The target is an endonuclease/exonuclease/phosphatase from Sphingobacterium.

Target sequence: MRKINHLLGLCLLLIFTINCGKAQQQINNSPPEDLKIMSYNIHHANPPSKPEVIDLEAIIATIRQENPDLVALQEVDVRTKRSGQIDQAKLIAEALGMHYYFEKAIDFDGGEYGQAILSKKPFTNPQVHRLSSVAESKAEPRILVTIDITLDNNLSITFATTHLDAQRNPQNRHLQAKELADIAANNNLPMLIAGDLNMTTDQEAFAILGKVLRPTCTACGFTIPVINPNKTIDFILTRIQDSWKVVSHQVVQEHYASDHLPVTAVLRWIR

Starting minibinder sequence: MDYSDEEHHEKYKEMEKMKREMLERIANGMSEEEFEKMKEEFRDRFPGFPEKDDFLNTVEDMYSNPPEDLPDYRSFFFGDE

Modelled complex:
């Protein structure tokens, strides 16, 4: 008597999950006006479970599966000995058929370590802003990297990647949050900032950003650690003054390729 | 203070070895006093190297919120597979 109910329940659950997957794929082929953004701290393509292994293909596959229009990458190695003296930004971009710009934060290990922007479309005006830190803090140098891009609807925007200070004392994050807010407020184009902010939404540095910028998530999914995630520190931000509508926001459940989970958002310009 | 490329790479290898030692000792039940001491030593030995504070935050989170199954923790970070 109860066995028939269990079999019917399992069949319905299986059918439901298959249909939901297909509908999700169709939604991902949005009109050209929609813009899919990804932020990904890739940890120089070293999976945390495999010390000293570089698995660039796992990073590439993760990005390819999401099919974003613009990607903000943090912790990118270019010609470092630890990563086998390869240009990670170039190899990722070439494998995906995307345009790219890499900017170093520091010279490191015989090469460079920094951030990259990937784009399906060509862009212009790559710039770097070197962010402030308190000298005695001995903080890792931090940057904001920007590009300008004209979308299919002829809207020109600035897209940016950043990776803010990680020290436990929040003093440098407060300075850098203020700098980001000032740069965003004074930017002549609508502006998107994506990256590893090394802060949660309840922290003062996030309130500083919040005077000008807002995250694409409301109930933000956790991005770290990749085993038993319990914090959100990776974000996609829009300017409050810009006319973006958030169509969707997701944390990508990729637990192998990096020590952060990727974040995506689909945005629509209104008016 | 600039390192040659070879010296810089040797310092990087020292840092990675110490990161592995910290993870191993955390997995084996490191005391809070030992943990705080190792974090301070790690911070002092590798000034200006990237990802240090990211790593320190990661181990702090893991030390404070250990996974329910310790073998999964070891397998995930030490590559027992």
């Amino acid at each position: 008597m109860r066995k028939i109910n269990h079999l019917l329940g399992l069949c319905l659950l299986l059918i439901f999950t298959i249909n939901c997957g297909k509908a999700q794929q169709q939604i991902n082929n949005s009109p050209p006006e929609d813009l899919k953004i990804m932020s990904y701290n890739i940890h120089h393509a070293n999976p945390p479970s495999k010390p000293e292994v570089i698995d660039l293909e796992a990073i590439i596959a993760t990005i390819r599966q999401e099919n974003p229009d613009l990607v903000a990458l943090q912790e990118v190695d270019v010609r470092t000995k630890r990563s086998g003296q390869i240009d990670q930004a170039k190899l990722i971009a070439e494998a995906l058929g995307m345009h790219y710009y890499f900017e170093k934060a520091i010279d490191f290990d015989g090469g460079e370590y920094g951030q990259a922007i990937l784009s399906k479309k060509p862009f212009t005006n790559p710039q770097v802003h070197r962010l402030s830190s308190v000298a005695e803090s001995k903080a890792e140098p931090r940057i904001l990297v920007t590009i300008d891009i004209t979308l299919d609807n002829n809207l020109s925007i600035t897209f940016a990647t950043t990776h803010l200070d990680a020290q436990r004392n929040p003093q440098n994050r407060h300075l850098q949050a203020k700098e980001l807010a000032d740069i965003a407020a004074n930017n002549n184009l609508p502006m998107l900032i994506a990256g590893d902010l090394n802060m949660t939404t309840d922290q003062e540095a996030f309130a500083i950003l919040g005077k000008v910028l807002r995250p694409t998530c409301t109930a933000c999914g956790f991005t770290i650690p990749v085993i038993n995630p319990n914090k959100t520190i990776d974000f996609i931000l829009t300017r409050i003054q810009d006319s973006w509508k958030v169509v969707s926001h997701q944390v990508v459940q990729e637990h192998y390729a990096s020590d952060h989970l990727p974040v995506t958002a689909v945005l629509r310009w209104i008016r | 203070m600039d390192y040659s490329d070879e010296e810089h790479h040797e310092k990087y290898k020292e840092m990675e070895k110490m990161k592995r030692e910290m993870l191993e000792r955390i997995a084996n039940g490191m005391s809070e006093e030992e943990f705080e001491k190792m974090k301070e030593e790690f911070r002092d030995r590798f000034p200006g190297f990237p990802e240090k504070d990211d790593f320190l935050n990661t181990v702090e989170d893991m030390y404070s919120n250990p996974p329910e199954d310790l073998p999964d923790y070891r397998s995930f970070f030490f590559g027992d597979e």

All structures and binding outcomes here are computed predictions, with no measurements behind them.

The effect of R20F on affinity: none expected. In helix 1 of the binder, Arg20 only grazes the target's Pro51, while phenylalanine rests against it. Aromatic rings pair well with proline, but this contact brings no evident benefit, and the starting sequence remains the working design.

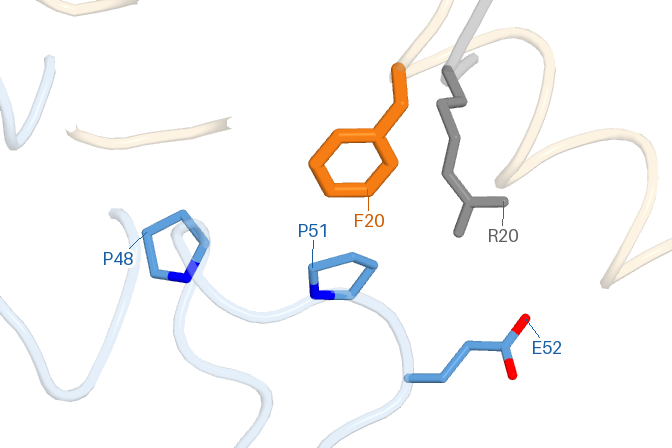
R20F, with the old side chain in gray, the new one in orange, and target Pro48, Pro51 and Glu52 in blue. Here and below, any dashes link polar atoms that lie close in one sampled model; the text counts only contacts that most of the models share.

Per the model, F77V probably does not alter affinity. Phe77, in binder helix 4, skims target Pro48 and Pro51, and valine does the same. With so little contact, the ring seems dispensable in this design. Phe77 stays.

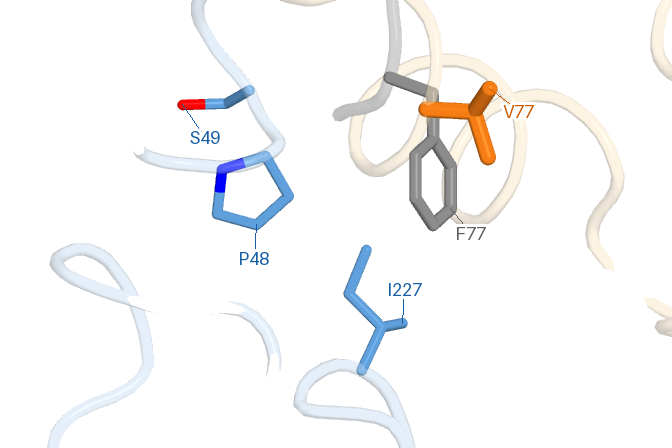
F77V with target Pro48, Ser49 and Ile227.

The predicted binding verdict on H9Y is steady. His9, in binder helix 1, lies against target Lys81, Arg82 and Asp109 and hydrogen-bonds to the aspartate. Tyrosine keeps only the basic neighbors, and binder Tyr12 leaves target Phe108. Gains elsewhere, including a hydrogen bond from binder Asp54 to target Asn198, may compensate. The mutant is set aside.

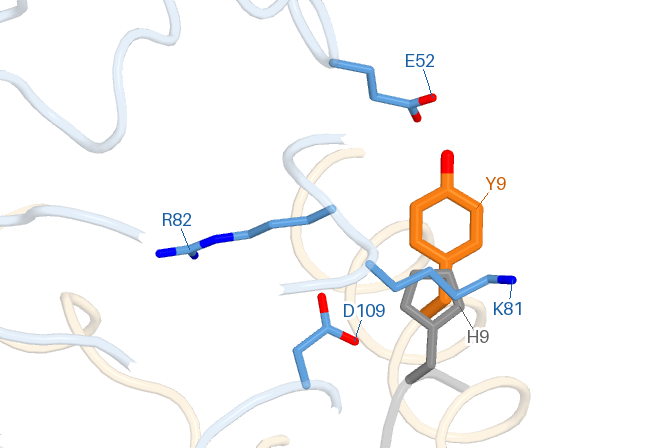
H9Y with target Lys81, Arg82 and Asp109.

Consider E51M, which is expected to leave binding alone. The binder's loop residue Glu51 hydrogen-bonds to target His44 and Tyr113 and forms a salt bridge with Arg82, but sits near the target's acidic Glu75. Methionine gives up those bonds while still touching Glu75 and Tyr113 and keeping a backbone hydrogen bond to target Glu140. Relief of repulsion may balance the loss. Glu51 is retained.

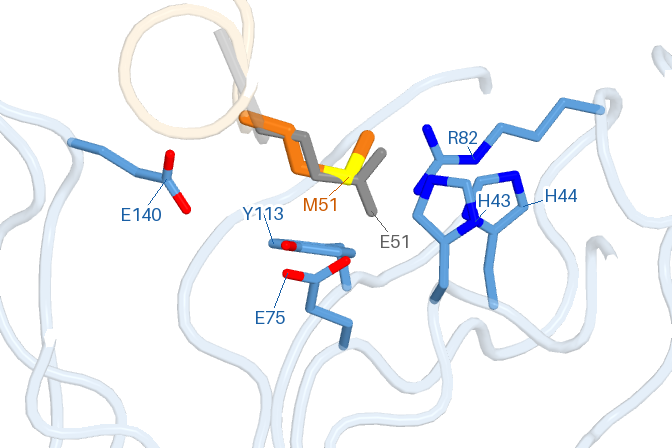
E51M with target His44, Glu75, Arg82, Tyr113 and Glu140.

The short version for H8Q: better predicted binding. Both side chains reach from binder helix 1 to target Phe108, but glutamine also hydrogen-bonds to the backbone of target Asp109. Its flexible amide plausibly suits this loop better than a rigid ring. Hydrogen bonds from binder Asp54 to target Asn198 and, through backbone, from binder Asn65 to target Asn228 also appear and may contribute. This mutant becomes the working design.

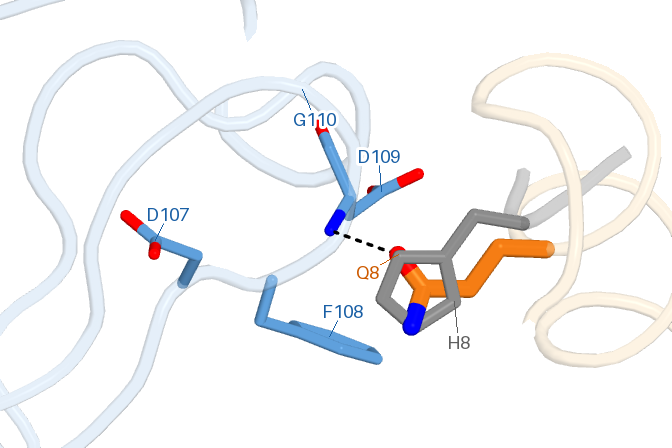
H8Q with target Asp107, Phe108, Asp109 and Gly110.

The modelled effect of Y12W+D54E+P71E on affinity is beneficial. In the binder, Trp12 meets target Arg82 and Phe108 as tyrosine did, and position 71 in helix 4 has no lasting contact either way. The visible change is in helix 3, where Glu54 trades aspartate's hydrogen bond to target Asn198 for one to His163, a salt bridge with Arg142 and contact with Ala166. It also escapes target Asp196, though Glu75 and Glu140 remain close. That makes D54E a plausible contributor, but no substitution is isolated, and all three enter the working design.

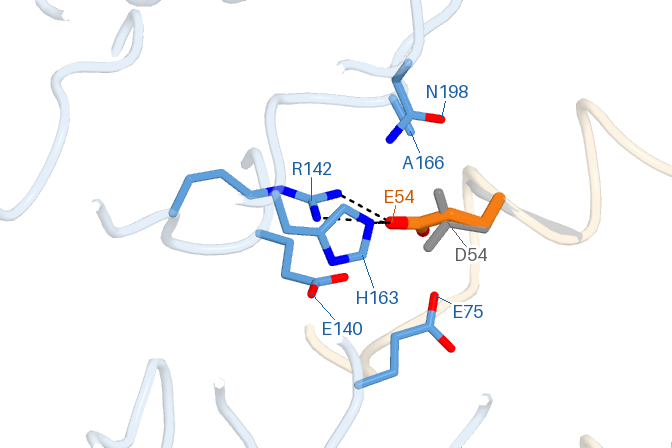
D54E with target Glu75, Glu140, Arg142, His163, Ala166 and Asn198.

According to the model, E16Q probably leaves affinity unchanged. Neither side chain at this position in binder helix 1 holds a contact with the target, so removing the charge has little to act on. Glu16 stays.

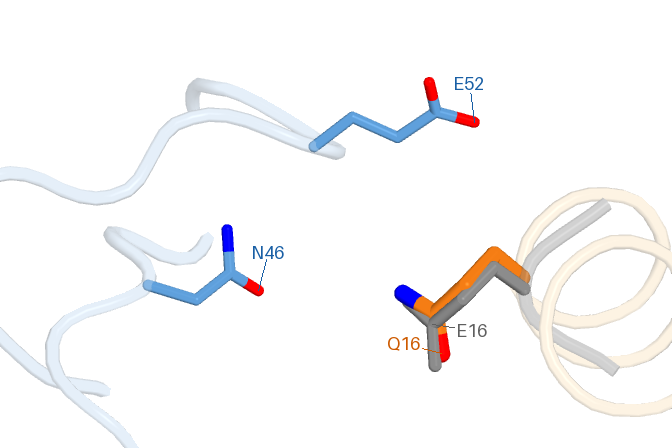
E16Q with target Asn46 and Glu52.

The computed binding verdict on H9G+D53E+N57D is greatly worsened. Binder Gly9 loses nearly all of histidine's hold on target Lys81, Arg82 and Asp109. In binder helix 3, Glu53 still meets target Ala166 and Gln167, while Asp57 swaps a hydrogen bond to the Ala166 backbone for a salt bridge with target Lys231, which no longer lies against binder Asp61. Glycine may loosen helix 1, and aspartate cannot donate a hydrogen bond as asparagine does, but the blame cannot be apportioned. The mutant is dropped.

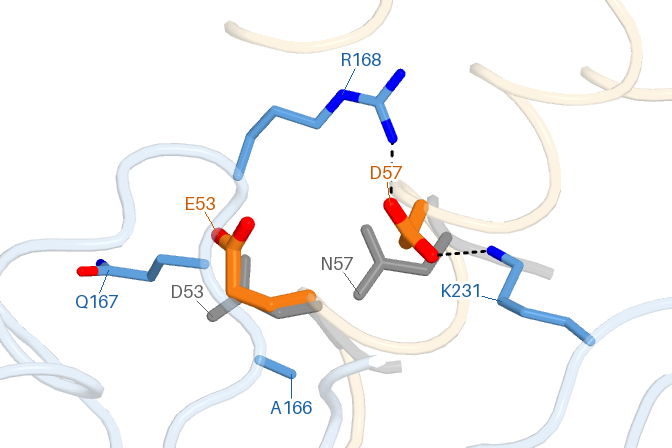
D53E+N57D with target Ala166, Gln167, Arg168 and Lys231.

Consider D72N, which is predicted to make little difference to binding. Acid and amide alike only brush target Ile227 from binder helix 4, so the charge appears unimportant. Binder Trp12 gains target Glu52, while binder Asn65 loses target Asn228 and Asn230. The working design is unchanged.

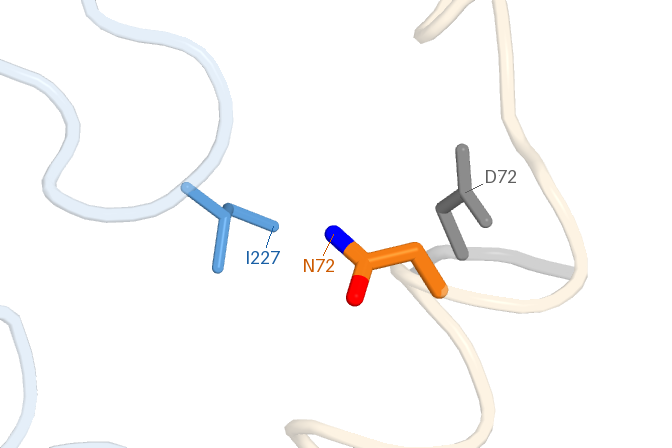
D72N with target Ile227.

In short, E54L is predicted to weaken binding. Leucine finds target His260 but forfeits glutamate's salt bridge with target Arg142 and hydrogen bond to His163. Although the charge near target Glu75 and Glu140 is gone, this polar site seems to reward an acid more than it penalizes one. Glu54 stays.

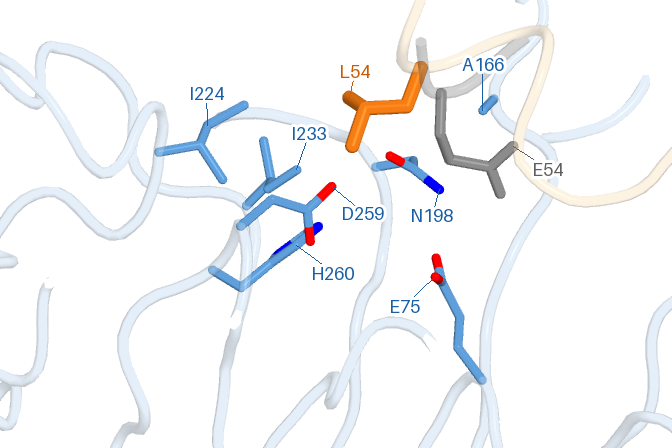
E54L with target Glu75, Ala166, Asn198 and His260.

The expected effect of E54W on affinity is detrimental. Tryptophan also loses the bonds to target Arg142 and His163, making only glancing contact with target residues such as Ala166, Ile224 and His260. The binder shifts position, suggesting that the indole fits poorly, though the missing acid is what this mutant shares with the leucine one. It is discarded.

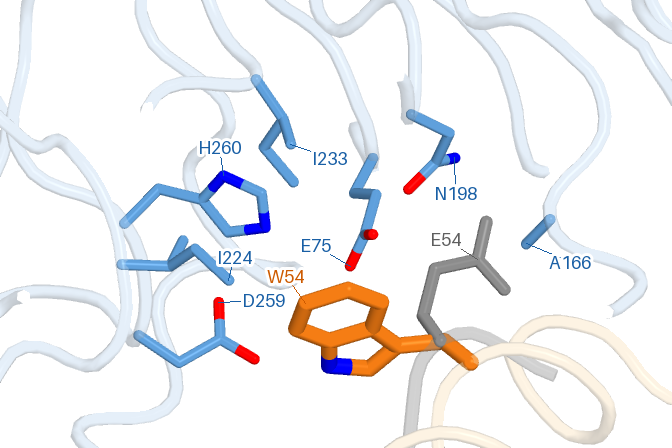
E54W with target Ala166, Asn198, Ile224, Ile233, Asp259 and His260.

Per the model, H9E probably does not change affinity. Glutamate retains just a light touch on target Lys81, losing Arg82 and Asp109, and binder Met1 replaces Gln8 against target Phe108. Together with H9Y, this suggests that histidine's contacts are dispensable and that their loss alone does not explain the glycine-containing mutant. His9 remains.

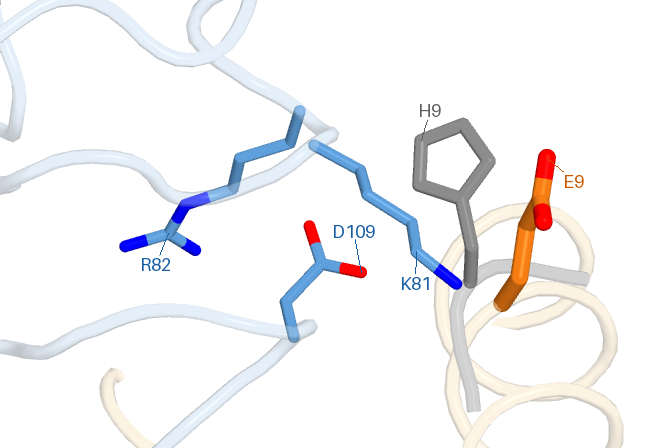
H9E with target Lys81, Arg82 and Asp109.

For R20W+E51V+E54D, the predicted binding verdict is steady. Binder Trp20 extends arginine's contact with target Pro51 to Pro48 and Ser49. Binder Val51, like methionine earlier, sheds both the side-chain bonds and the repulsion while keeping the backbone bond to target Glu140. Binder Asp54 preserves the links to target Arg142 and His163, though it lies near Asp196 again. Either acid may therefore serve at 54, but gains and losses could be cancelling. None of these is adopted.

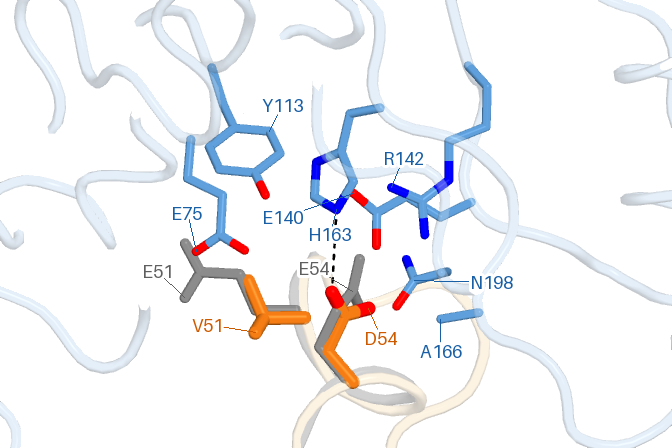
E51V+E54D with target Glu75, Tyr113, Glu140, Arg142 and His163.

Take F49E, which in the model tends to leave binding alone. The binder loop's Phe49 leans on target Phe108, whereas glutamate finds no stable partner. Binder Pro50 also loses target Tyr113, and binder Glu51 its bond to target His44. The contacts do not explain why these losses are tolerated. Phe49 is kept.

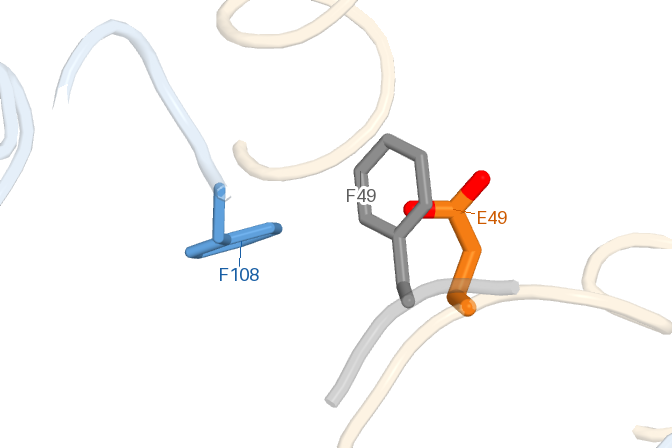
F49E with target Phe108.

The short version for H9Y+P50W+P67S: far worse predicted binding. In the binder loop, Trp50 keeps proline's contacts with target Ile106 and Phe108 but exchanges Tyr113 for Glu140 and Pro141. Binder Tyr9 again loses target Asp109, and Ser67, in a later binder loop, gives up a faint touch on target Asn228. Since H9Y was neutral in an earlier design, the bulky indole is a reasonable but unproven suspect. The mutant is not carried forward.

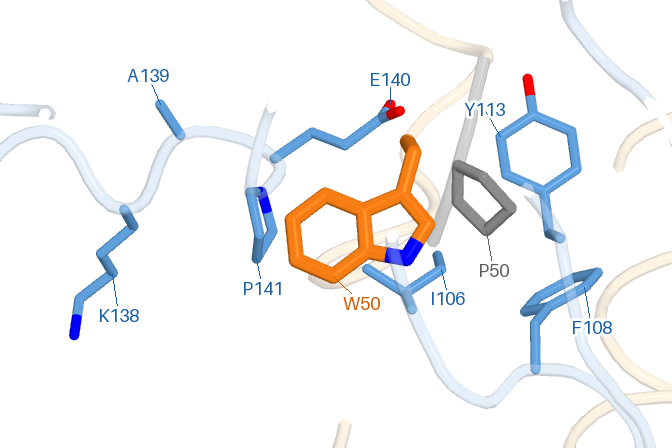
P50W with target Ile106, Phe108, Tyr113, Glu140 and Pro141.

No effect on affinity is expected from P67L. Binder Pro67 scarcely reaches target Asn228, and leucine makes no lasting contact. Asn228 hydrogen-bonds to binder Asp72 in place of Asn65, perhaps an even trade. Position 67 looks peripheral, and proline stays.

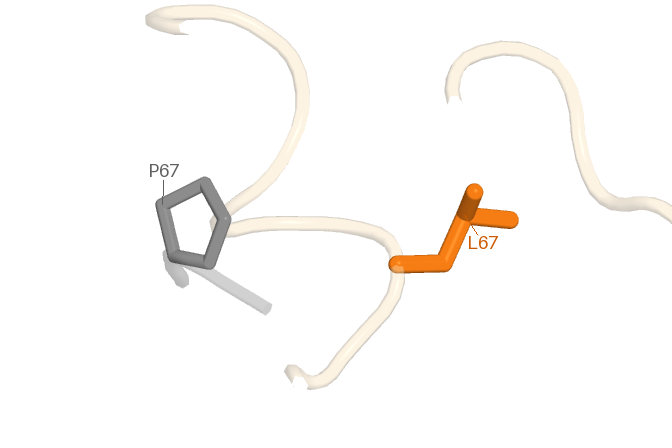
P67L, with the old binder laid onto the new pose and no target residue close enough to draw.

Per the model, P50L probably boosts affinity. Leucine keeps proline's contacts with target Ile106, Phe108 and Tyr113 and adds Glu140. A flexible aliphatic side chain seems to fill this hydrophobic patch well, holding Tyr113 where tryptophan did not. The gain comes even though binder Glu51 loses its bond to target His44 and binder Trp12 exchanges target Phe108 for Glu52. The substitution joins the working design.

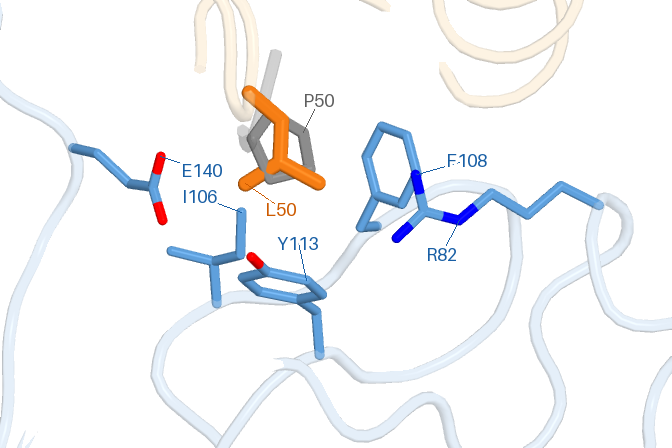
P50L with target Ile106, Phe108, Tyr113 and Glu140.

The best design overall is H8Q+Y12W+P50L+D54E+P71E. It is predicted to bind far better than the start, with a confidently modelled interface.

Final sequence: MDYSDEEQHEKWKEMEKMKREMLERIANGMSEEEFEKMKEEFRDRFPGFLEKDEFLNTVEDMYSNPPEDLEDYRSFFFGDE

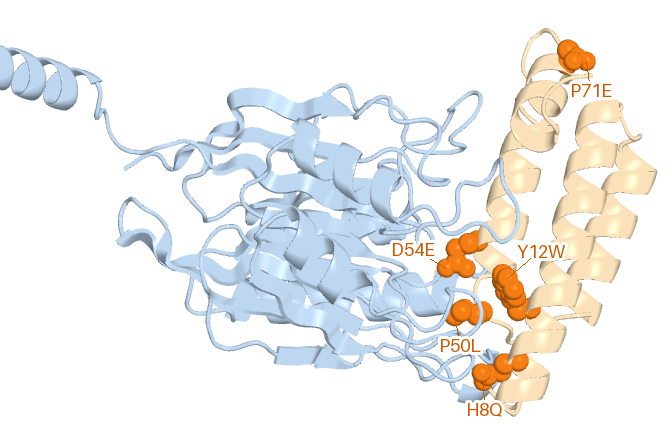
The final complex, with the target in pale blue, the binder in pale orange and side chains that differ from the start as orange spheres.

The predictions favor glutamine at binder position 8, bonded to the backbone of target Asp109, and a medium-sized aliphatic residue such as leucine at 50, against target Ile106, Phe108 and Tyr113. At 54 they favor an acid that reaches target Arg142. Binder Trp12 and Glu71 are supported only in combination with Glu54. Binder Asp61, paired with target Lys231, and Phe76, against target Pro48, Val226 and Ile227, also carry the modelled interface, although their alternatives are untested.

Binder positions 9, 16, 20, 49, 51, 67, 72 and 77 accept the single substitutions tried, without predicted gain. The predictions argue against hydrophobic replacements for the acid at 54, and strongly against H9G+D53E+N57D and H9Y+P50W+P67S. Within those combinations, glycine in helix 1, loss of the amide at 57 and an oversized ring at 50 are the suspected features to avoid.